Designing a minibinder against a PTS sugar transporter subunit IIB

The surface this binder covers on subunit IIB of a Microbacterium PTS sugar transporter is a helix with exposed leucines, flanked by charged and polar side chains, together with a neighbouring loop and helix. The 84-residue binder meets it with its first two helices. All structures and outcomes here are computed, with each predicted complex judged at its interface, and none is measured.

Target sequence: MITLLRVDHRLIHGQVVLSWLTQYDSNAILIANDDLPSDDLRKQTLRLAKPADAKLVIKTVDDAIAAIAEGRTDAYRLFILTENVADACRIAEACADVDHINLGGTRPSADATRVTSTVALTAADRARLELIAARGVHVEARAVPSDRETVIGATR

Starting binder: QFNFKSEKFKKNLPDIVDALSYYYERGLSKKQLKKIFKKQMGENYSPEEVEEMFEYVYKEMLKRQKHKHKHGHKHGHKHKHKHQ

In silico complex, binder last:
Amino acid sequence: MITLLRVDHRLIHGQVVLSWLTQYDSNAILIANDDLPSDDLRKQTLRLAKPADAKLVIKTVDDAIAAIAEGRTDAYRLFILTENVADACRIAEACADVDHINLGGTRPSADATRVTSTVALTAADRARLELIAARGVHVEARAVPSDRETVIGATR
Amino acid sequence: QFNFKSEKFKKNLPDIVDALSYYYERGLSKKQLKKIFKKQMGENYSPEEVEEMFEYVYKEMLKRQKHKHKHGHKHGHKHKHKHQ
């Protein structure tokens, strides 16, 4: 089942991802990214950086959605990573089993408004996340599990 | 020959160094680090390229460890004999 969908522009970095996998009892990482399947060096860098005990799968966003919809991920406690907010929204809109989005870190952007020290949202991304939250998806920003949540689009 | 000046390598280098540093700080030897590195990098690069890449990254890692070998990080509680 999907344990968490996290946005992190660095994808996998150090102890941070291990903390999230442990908190949400995840045994597999799915990175959904349209560029990575053809980027050998970056893929191998991510495989080097992953926690030793976790399975890592890299797919395009559409292939990730298809795998989830076809039940090919059902055997796993699945932690999903995307590089950006737009890709996370694509997955949450297509996959009803996504019930929690964590915004961990976004790239700096001149047209984004800061939400936390590591997360800034464009108006378009915020609006899309708010629609997803209105369907009952828990959307929050935190860099690490021990931080307080900044909730997006809900009664806060 | 591996192209250490490519933009793709330069962009990834900090993350490669960080990943190797993680294992180094947990007490793995150069031989153990090389084994892990070759396992992950060897599918897409020739053995010669992987060896060149490892030596370059390892040297960069050691440089950063020397500059970061200050109090506050690697003492007391992180040696192989005493992790948690």
């Amino acid at each position: 089942m999907i344990t968490l969908l996290r946005v992190d522009h660095r994808l996998i970095h150090g102890q941070v991802v291990l903390s999230w996998l442990t908190q949400y009892d995840s045994n597999a990482i799915l990175i959904a990214n349209d560029d990575l399947p053809s980027d050998d060096l970056r893929k191998q860098t991510l495989r080097l950086a992953k926690p030793a005990d976790a399975k890592l799968v890299i797919k395009t966003v559409d292939d990730a959605i298809a795998a989830i919809a076809e039940g090919r991920t059902d055997a796993y406690r699945l932690f999903i990573l995307t590089e950006n907010v737009a890709d996370a929204c694509r997955i949450a809109e297509a996959c009803a089993d996504v019930d929690h989005i964590n915004l961990g870190g976004t790239r700096p952007s001149a047209d984004a408004t800061r939400v936390t020290s590591t997360v800034a949202l464009t108006a378009a991304d915020r609006a899309r996340l708010e629609l997803i939250a209105a369907r009952g998806v828990h959307v929050e920003a935190r860099a690490v599990p021990s931080d307080r949540e900044t909730v997006i689009g809900a009664t806060r | 020959q591996f192209n250490f000046k490519s933009e793709k390598f330069k962009k990834n280098l900090p993350d490669i160094v960080d990943a190797l540093s993680y294992y180094y700080e947990r007490g793995l030897s150069k031989k153990q680090l090389k084994k892990i590195f070759k396992k992950q990098m060897g599918e897409n690069y020739s053995p010669e390229e992987v060896e060149e890449m490892f030596e370059y990254v390892y040297k960069e890692m050691l440089k950063r460890q020397k500059h970061k070998h200050k109090h506050g990080h690697k003492h007391g509680h992180k040696h192989k004999h005493k992790h948690q």

Each mutant is made from, and compared with, the best design so far, called the parent sequence. Mutations are always in the binder, and target residues are marked as such.

Problem: In the first helix, Phe9 rests on target Leu41, Asp18 forms a salt bridge with target Arg10, and Arg26 grazes target Gln15. In the second, Ile36 just reaches target Leu48. What follows from Phe9 to Leu, Asp18 to Ser, Arg26 to Asn and Ile36 to Leu?

Solution: The mutant scores below the parent sequence and has no reliably predicted pose. Losing the charge that pairs with target Arg10 may contribute, but the mutations cannot be separated.

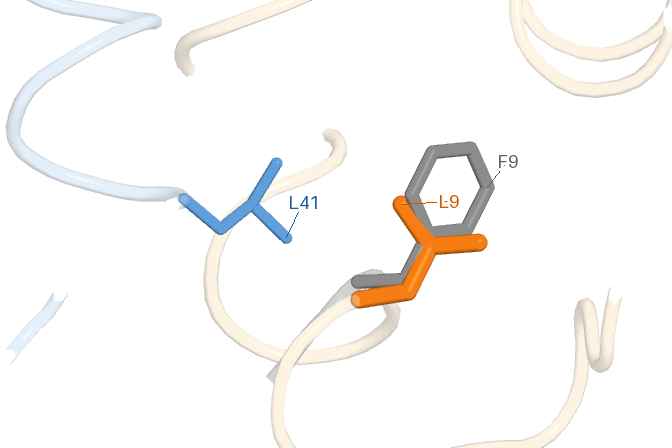
Phe9 to Leu beside target Leu41, with the old side chain gray, the new one orange and target residues blue. The close-ups each come from a single predicted structure, whose polar contacts are dashed; the text goes by what most predictions agree on, which may be fewer bonds.

Problem: Tyr22 lies against target Gln15, Phe37 against target Leu48 and Phe9 against target Leu41. How do Phe9 to His, Tyr22 to Val and Phe37 to Tyr fare?

Solution: They are predicted to destabilize the complex. His9 keeps its contact and Val22 settles on target Gly14, but Tyr37 has no steady partner. Despite gains around binder Asp18 and Leu20, binder Lys8 and Tyr45 leave target Leu41, so weaker cover of the exposed leucines is a plausible cause.

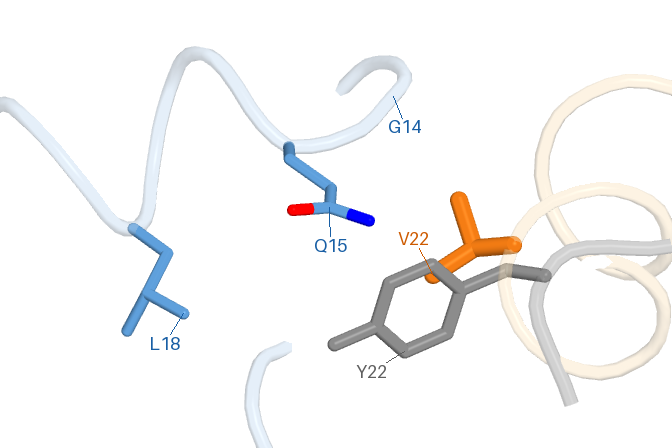
Tyr22 to Val, with target Gly14, Gln15 and Leu18.

Problem: Ile16 sits on target Thr45, Ile36 skims target Leu48, and Gln40 lies across target Arg47 and Leu48. What do Ile16 to Leu, Ile36 to Leu and Gln40 to His do?

Solution: This mutant scores far above the parent sequence and replaces it. Leu16 and His40 keep the old partners, while Leu36 now packs against target Leu48. Hydrogen bonds appear from binder Tyr23 to that leucine's backbone and from binder Asn44 to target Asp40. A closer fit around the leucine probably helps, though the credit belongs to the set.

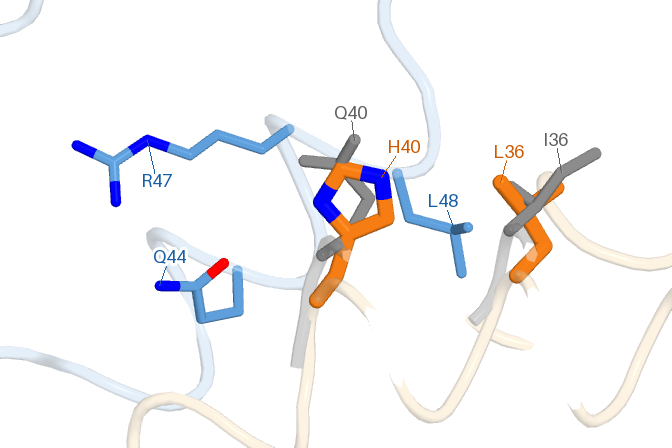
Gln40 to His and Ile36 to Leu, with target Gln44, Arg47 and Leu48.

Problem: Tyr23, in the first helix, now hydrogen-bonds to the backbone of target Leu48. What happens with Tyr23 to His alone?

Solution: A stronger binder is expected, and it becomes the parent sequence. His23 makes the same hydrogen bond, so the contacts do not explain the gain. Perhaps a shorter side chain makes that bond more comfortably.

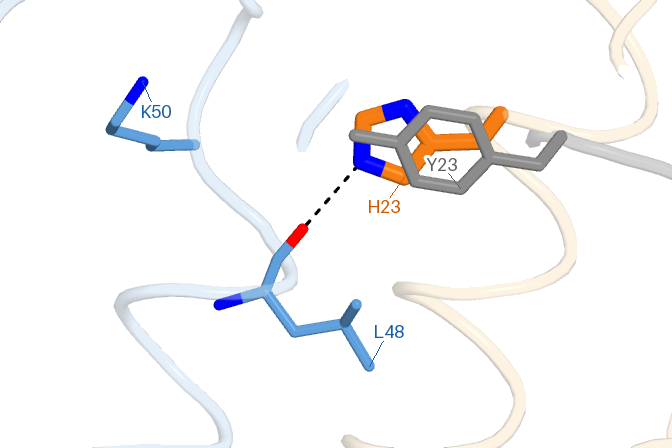
Tyr23 to His, with target Leu48 and Lys50.

Problem: His23 bonds to the target backbone, His40 covers target Arg47 and Leu48, Met41 touches target Gln44, and Lys10 has no steady partner. What about Lys10 to Leu, His23 to Met, His40 to Gln and Met41 to Gln?

Solution: The mutant falls far below the parent sequence, with no trustworthy pose. Methionine cannot donate a side-chain hydrogen bond, and Gln40 reverses part of an earlier favorable set; either could matter.

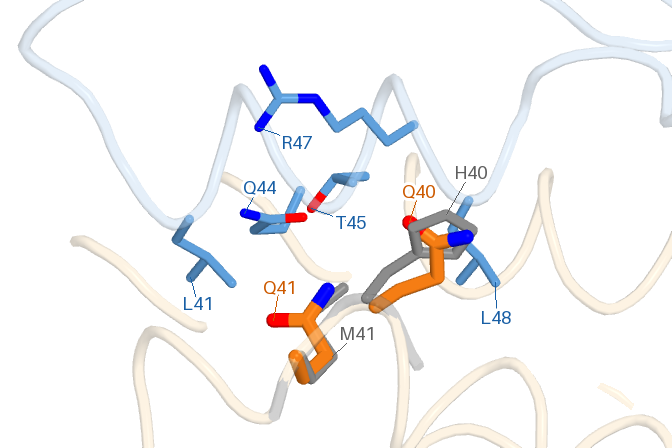
His40 to Gln and Met41 to Gln, laid onto the earlier design's pose, with target Leu41, Gln44, Arg47 and Leu48.

Problem: Tyr22 now contacts target Gly14, Gln15 and Pro51, Arg26 brushes target Leu18, and His69, in the third helix, has no steady contact. How do Tyr22 to Phe, Arg26 to Gln and His69 to Lys compare?

Solution: The mutant scores about level with the parent sequence, which stays. Phe22 adds target Leu18 to its contacts, Gln26 only grazes target Gln15, and Lys69 finds no partner. The tyrosine hydroxyl seems dispensable.

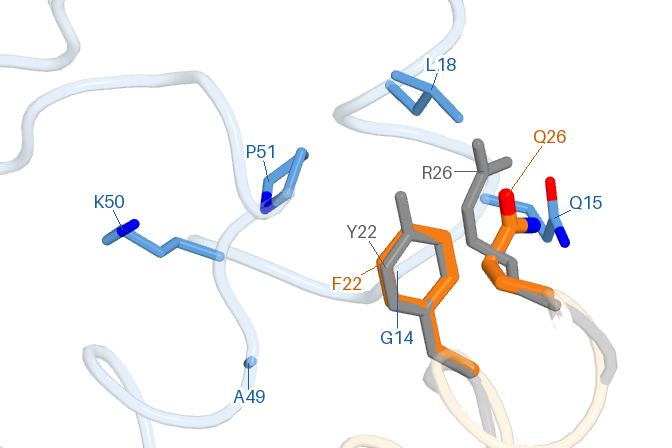
Tyr22 to Phe and Arg26 to Gln, with target Gly14, Gln15, Leu18 and Pro51.

Problem: Ala19 nestles against target Leu48 and Ala49, and Asp15 pairs with target Arg10. Phe9 and Arg26 touch the target only lightly. What comes of Phe9 to Met, Asp15 to Ala, Ala19 to Phe and Arg26 to Lys?

Solution: The complex is predicted to be strongly destabilized, and its pose is uncertain. Ala15 cannot form a salt bridge, and a phenyl ring may not fit where a methyl group sat.

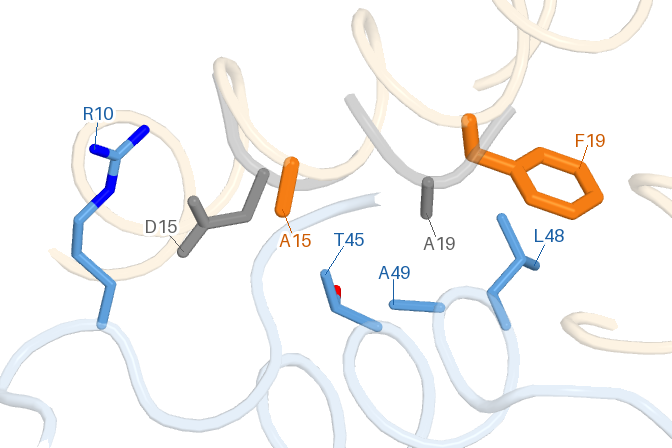
Ala19 to Phe and Asp15 to Ala, with target Arg10, Thr45, Leu48 and Ala49.

Problem: Ala19 and Leu36 both touch target Leu48, Tyr22 lies by target Gln15 and Pro51, and Glu25 skims that glutamine. What is the effect of Ala19 to Leu, Tyr22 to Phe, Glu25 to His and Leu36 to Tyr?

Solution: A much weaker binder is expected, with no dependable pose. Since Phe22 was tolerated earlier, crowding of target Leu48 by the larger Leu19 and Tyr36 is a likelier explanation.

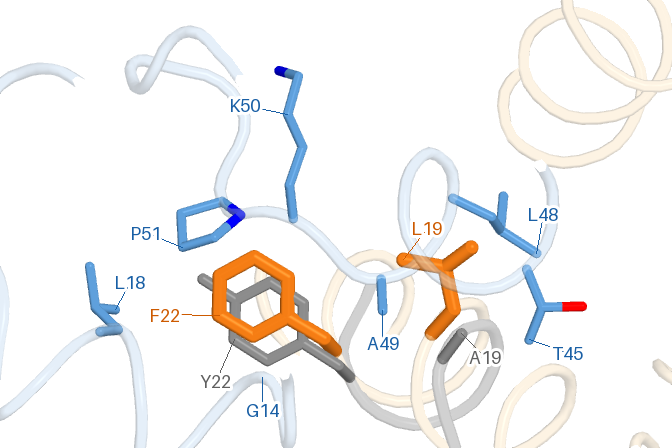
Tyr22 to Phe and Ala19 to Leu, laid onto the earlier design's pose, with target Gly14, Leu18, Leu48, Ala49 and Pro51.

Problem: In the second helix, Met41 and Glu43 lean on target Gln44, while Asn44 hydrogen-bonds to it and to target Asp40. Tyr22 keeps its place by target Pro51. What do Tyr22 to Phe, Met41 to Ile, Glu43 to Lys and Asn44 to Val yield?

Solution: Together they are predicted to stabilize the complex, and all are carried forward. Phe22 again reaches target Leu18, Ile41 adds target Leu41, and Lys43 stays on target Gln44. Val44 replaces hydrogen bonds with packing on the same partners, and binder Lys8 gains a salt bridge to target Asp40. Phe22 brought no gain in its earlier combination, so the second-helix changes may matter more.

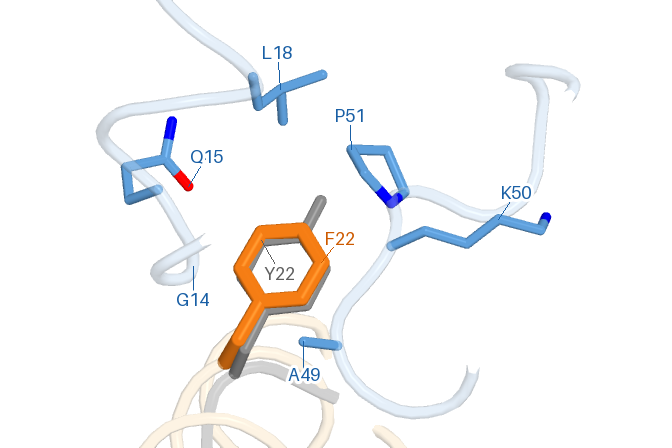
Tyr22 to Phe, with target Gly14, Gln15, Leu18 and Pro51.

Problem: Asn12, in the first helix, lies against target Leu41 and Arg42. Ala19 faces target Leu48 and Ala49, and Arg26 is at the fringe. How do Asn12 to His, Ala19 to Trp and Arg26 to Lys perform?

Solution: They score far below the parent sequence and leave the pose unresolved. Every enlargement at position 19 so far has accompanied this result, suggesting that bulk there holds the helix off the target.

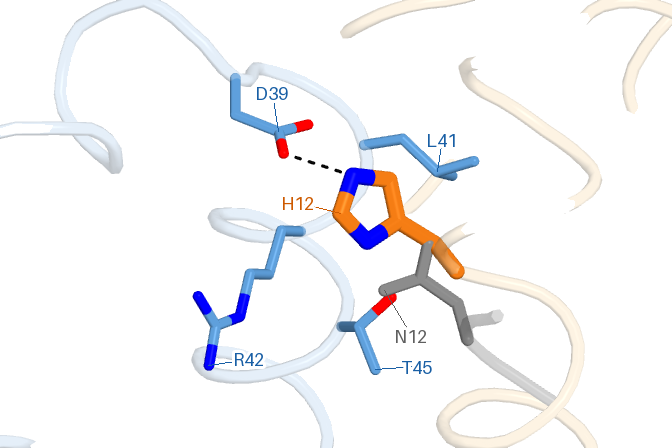
Asn12 to His, with target Asp39, Leu41, Arg42 and Thr45.

Problem: Lys8 packs against target Leu41 and forms a salt bridge with target Asp40. What does Lys8 to Phe do by itself?

Solution: It is predicted to destabilize the complex. Phe8 still touches the leucine but cannot pair with the aspartate. Lysine probably suits this spot because it offers both a hydrocarbon stem and a charged tip.

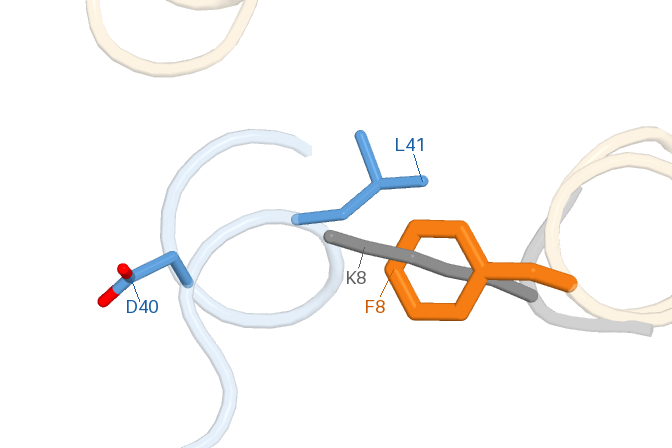
Lys8 to Phe, with target Asp40 and Leu41.

Problem: Phe22 spans target Gly14, Gln15, Leu18 and Pro51, His23 bonds to the backbone of target Leu48, and Asn12 rests on target Leu41 and Arg42. What about Asn12 to Trp, Phe22 to Thr and His23 to Tyr?

Solution: The mutant is expected to be a weaker binder. Trp12 keeps its partners and Tyr23 keeps the hydrogen bond while adding packing, but Thr22 hardly reaches the target. Binder Leu36 and Phe37 leave target Leu48, and the Lys8 salt bridge disappears. Lost packing and the return to the less favored tyrosine may both contribute.

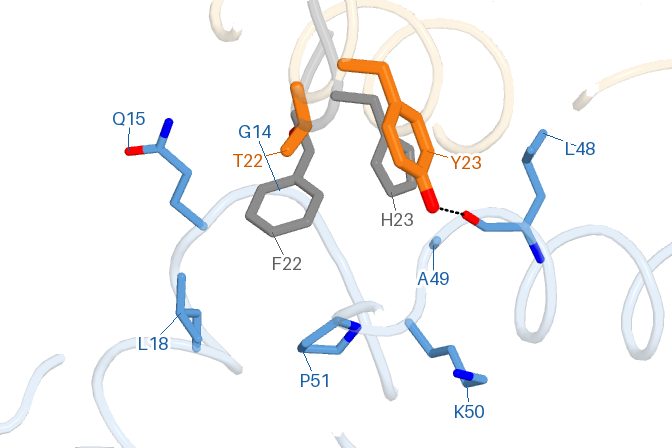
Phe22 to Thr and His23 to Tyr, with target Gly14, Gln15, Leu18, Leu48 and Pro51.

Problem: His40 lies over target Arg47 and Leu48. Does His40 to Tyr change the prediction?

Solution: It scores about the same, so the parent sequence is kept. Tyr40 covers the same residues, suggesting that either flat ring serves here.

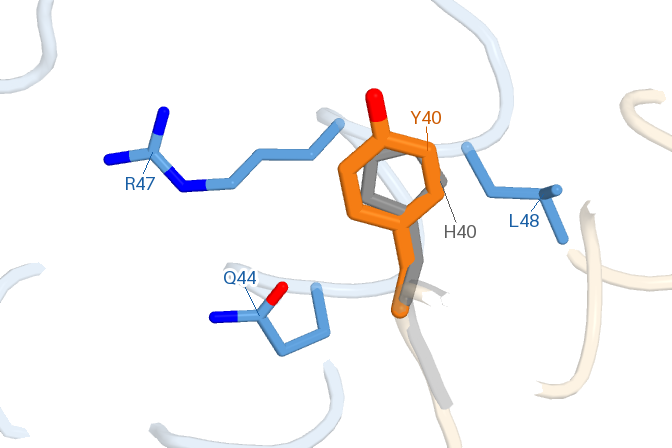
His40 to Tyr, with target Gln44, Arg47 and Leu48.

Problem: Asp18 pairs with target Arg10, Arg26 grazes target Gln15 and Leu18, and Phe37 presses on target Leu48. What results from Asp18 to Ser, Arg26 to Tyr and Phe37 to Leu?

Solution: The mutant scores below the parent sequence. Ser18 merely brushes target His13, Tyr26 has no steady contact, and Leu37 scarcely reaches the leucine. Binder Asn12 gains a hydrogen bond to target Thr45, apparently too little to offset thinner packing and the lost salt bridges of binder positions 8 and 18.

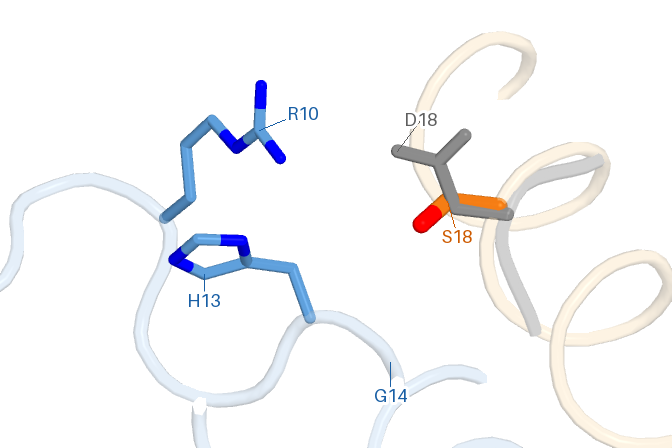
Asp18 to Ser, with target Arg10, His13 and Gly14.

Problem: Val44 sits on target Asp40 and Gln44, Asn12 on target Leu41 and Arg42, and Asp18 by target Arg10. How do Asn12 to Leu, Asp18 to Glu and Val44 to Tyr turn out?

Solution: They are predicted to destabilize the complex greatly. Glu18 keeps the salt bridge and adds contacts with target His13 and Gly14, while Tyr44 adds target Leu41. However, Leu12 loses target Arg42, binder Lys43 leaves target Gln44, and the Lys8 salt bridge breaks. The contacts do not readily explain so large a drop.

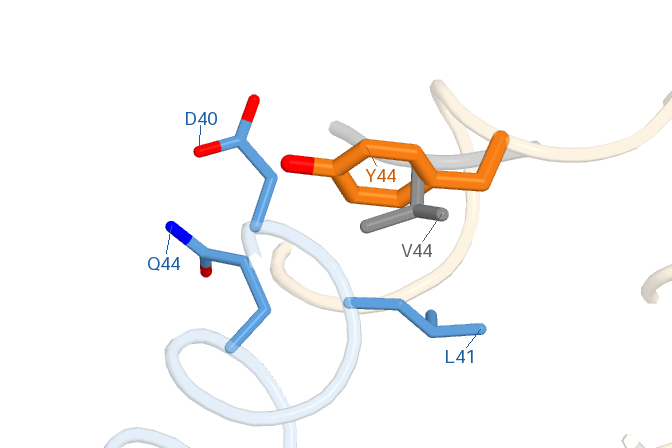
Val44 to Tyr, with target Asp40, Leu41 and Gln44.

Problem: Leu20, in the first helix, only skims target Leu48. Asn12 touches target Leu41 and Arg42, and Phe22 spreads from target Gly14 to Pro51. What follows from Asn12 to Leu, Leu20 to Arg and Phe22 to Ile?

Solution: This is expected to be a far weaker binder. Arg20 packs on target Leu48, but Ile22 retains only target Gly14. Leu12 trades target Arg42 for Thr45, and the Lys8 salt bridge is again lost. Like valine and threonine, isoleucine seems unable to replace the ring at position 22, though Leu12 is also suspect.

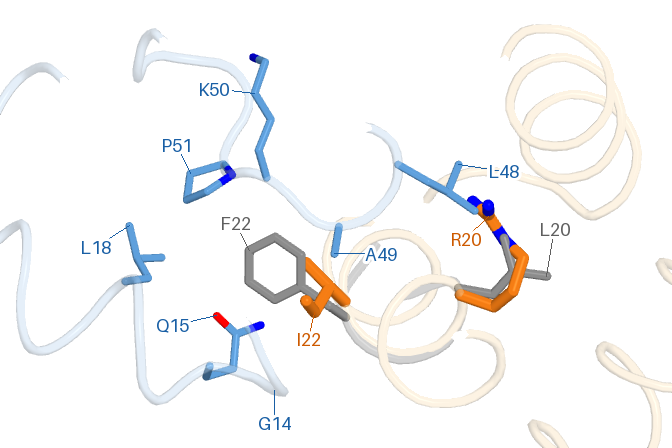
Phe22 to Ile and Leu20 to Arg, with target Gly14, Gln15, Leu18, Leu48 and Pro51.

Problem: His23 hydrogen-bonds to the backbone of target Leu48. What happens with His23 to Gln?

Solution: Predicted stability is essentially unchanged, and histidine stays. Gln23 keeps the bond and adds one to the backbone of target Lys50, without evident benefit. A medium-sized donor seems sufficient.

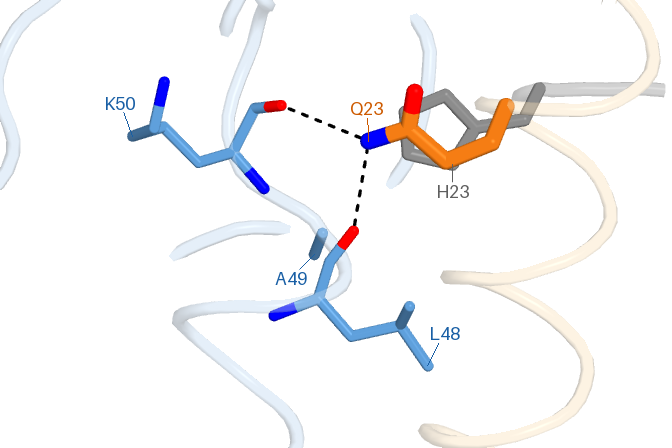
His23 to Gln, with target Leu48, Ala49 and Lys50.

Problem: Asn12 meets target Leu41 and Arg42, Asp18 pairs with target Arg10, and Ala19 abuts target Leu48 and Ala49. What do Asn12 to Phe, Asp18 to Asn and Ala19 to Asp produce?

Solution: The mutant scores far below the parent sequence. Phe12 and Asp19 keep the old partners, but Asn18 hardly touches the arginine. The Lys8 salt bridge goes, and binder Ile41 and Tyr45 leave target Leu41, with the isoleucine shifting to target Leu48. Placing a charge against nonpolar side chains at position 19 probably compounds these losses.

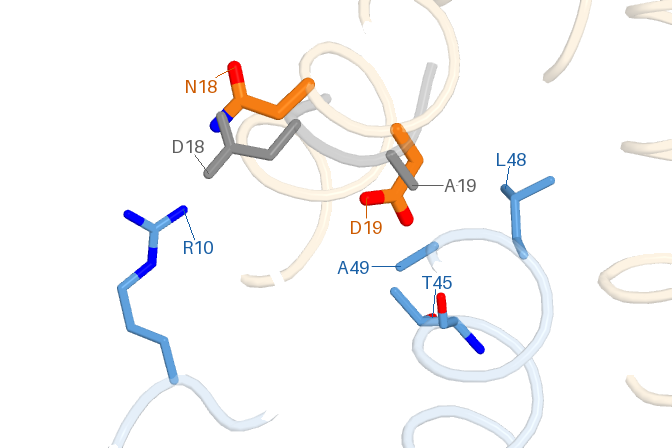
Ala19 to Asp and Asp18 to Asn, with target Arg10, Thr45, Leu48 and Ala49.

Problem: Phe9 now makes only glancing contact with target Leu41. What does Phe9 to Trp do?

Solution: It scores on a par with the parent sequence, which is retained. Trp9 has no steady target contact, so this position seems to contribute little directly.

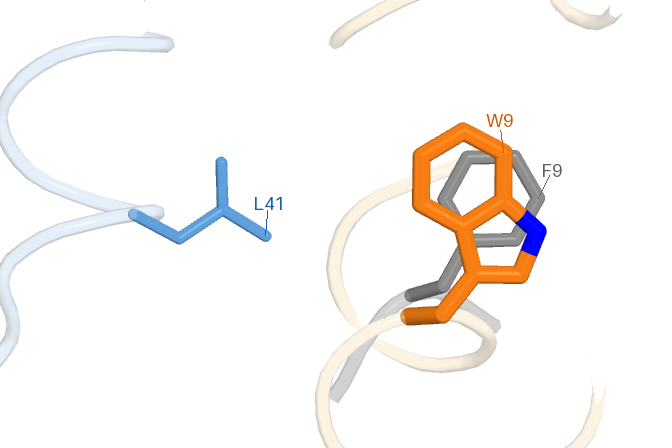
Phe9 to Trp, with target Leu41.

The best design overall carries Ile16 to Leu, Tyr22 to Phe, Tyr23 to His, Ile36 to Leu, Gln40 to His, Met41 to Ile, Glu43 to Lys and Asn44 to Val. It scores far above the starting binder, and its interface is predicted with confidence.

Final binder: QFNFKSEKFKKNLPDLVDALSFHYERGLSKKQLKKLFKKHIGKVYSPEEVEEMFEYVYKEMLKRQKHKHKHGHKHGHKHKHKHQ

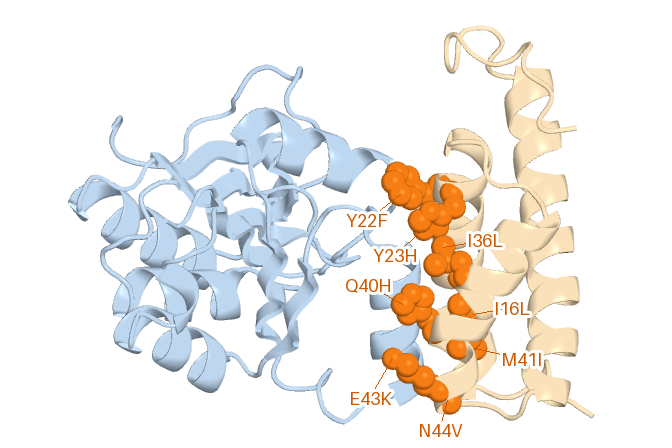
The whole final complex, with the target pale blue, the binder pale orange and the side chains that differ from the start as orange spheres.

The predictions favor a binder that fits closely around the target's exposed leucines. Target Leu48 is enclosed by a small Ala19, nonpolar Leu36 and Phe37, and a histidine or tyrosine ring at position 40, while histidine or glutamine at position 23 bonds to its backbone. Further along, binder Leu16 covers target Thr45, binder Asn12, Ile41 and Tyr45 cover target Leu41, and binder Lys43 and Val44 rest on target Gln44. Position 22 does best with an aromatic ring spanning target Gly14 to Pro51. Complementary charges complete the interface, with binder Asp15 and Asp18 at target Arg10 and binder Lys8 at target Asp40.

The predictions disfavor bulk or charge at binder position 19, branched replacements for the ring at 22, larger or greasier residues at 12, and removal of the salt bridges. Apart from the case of Lys8, these warnings rest on combined mutations and are correspondingly less certain.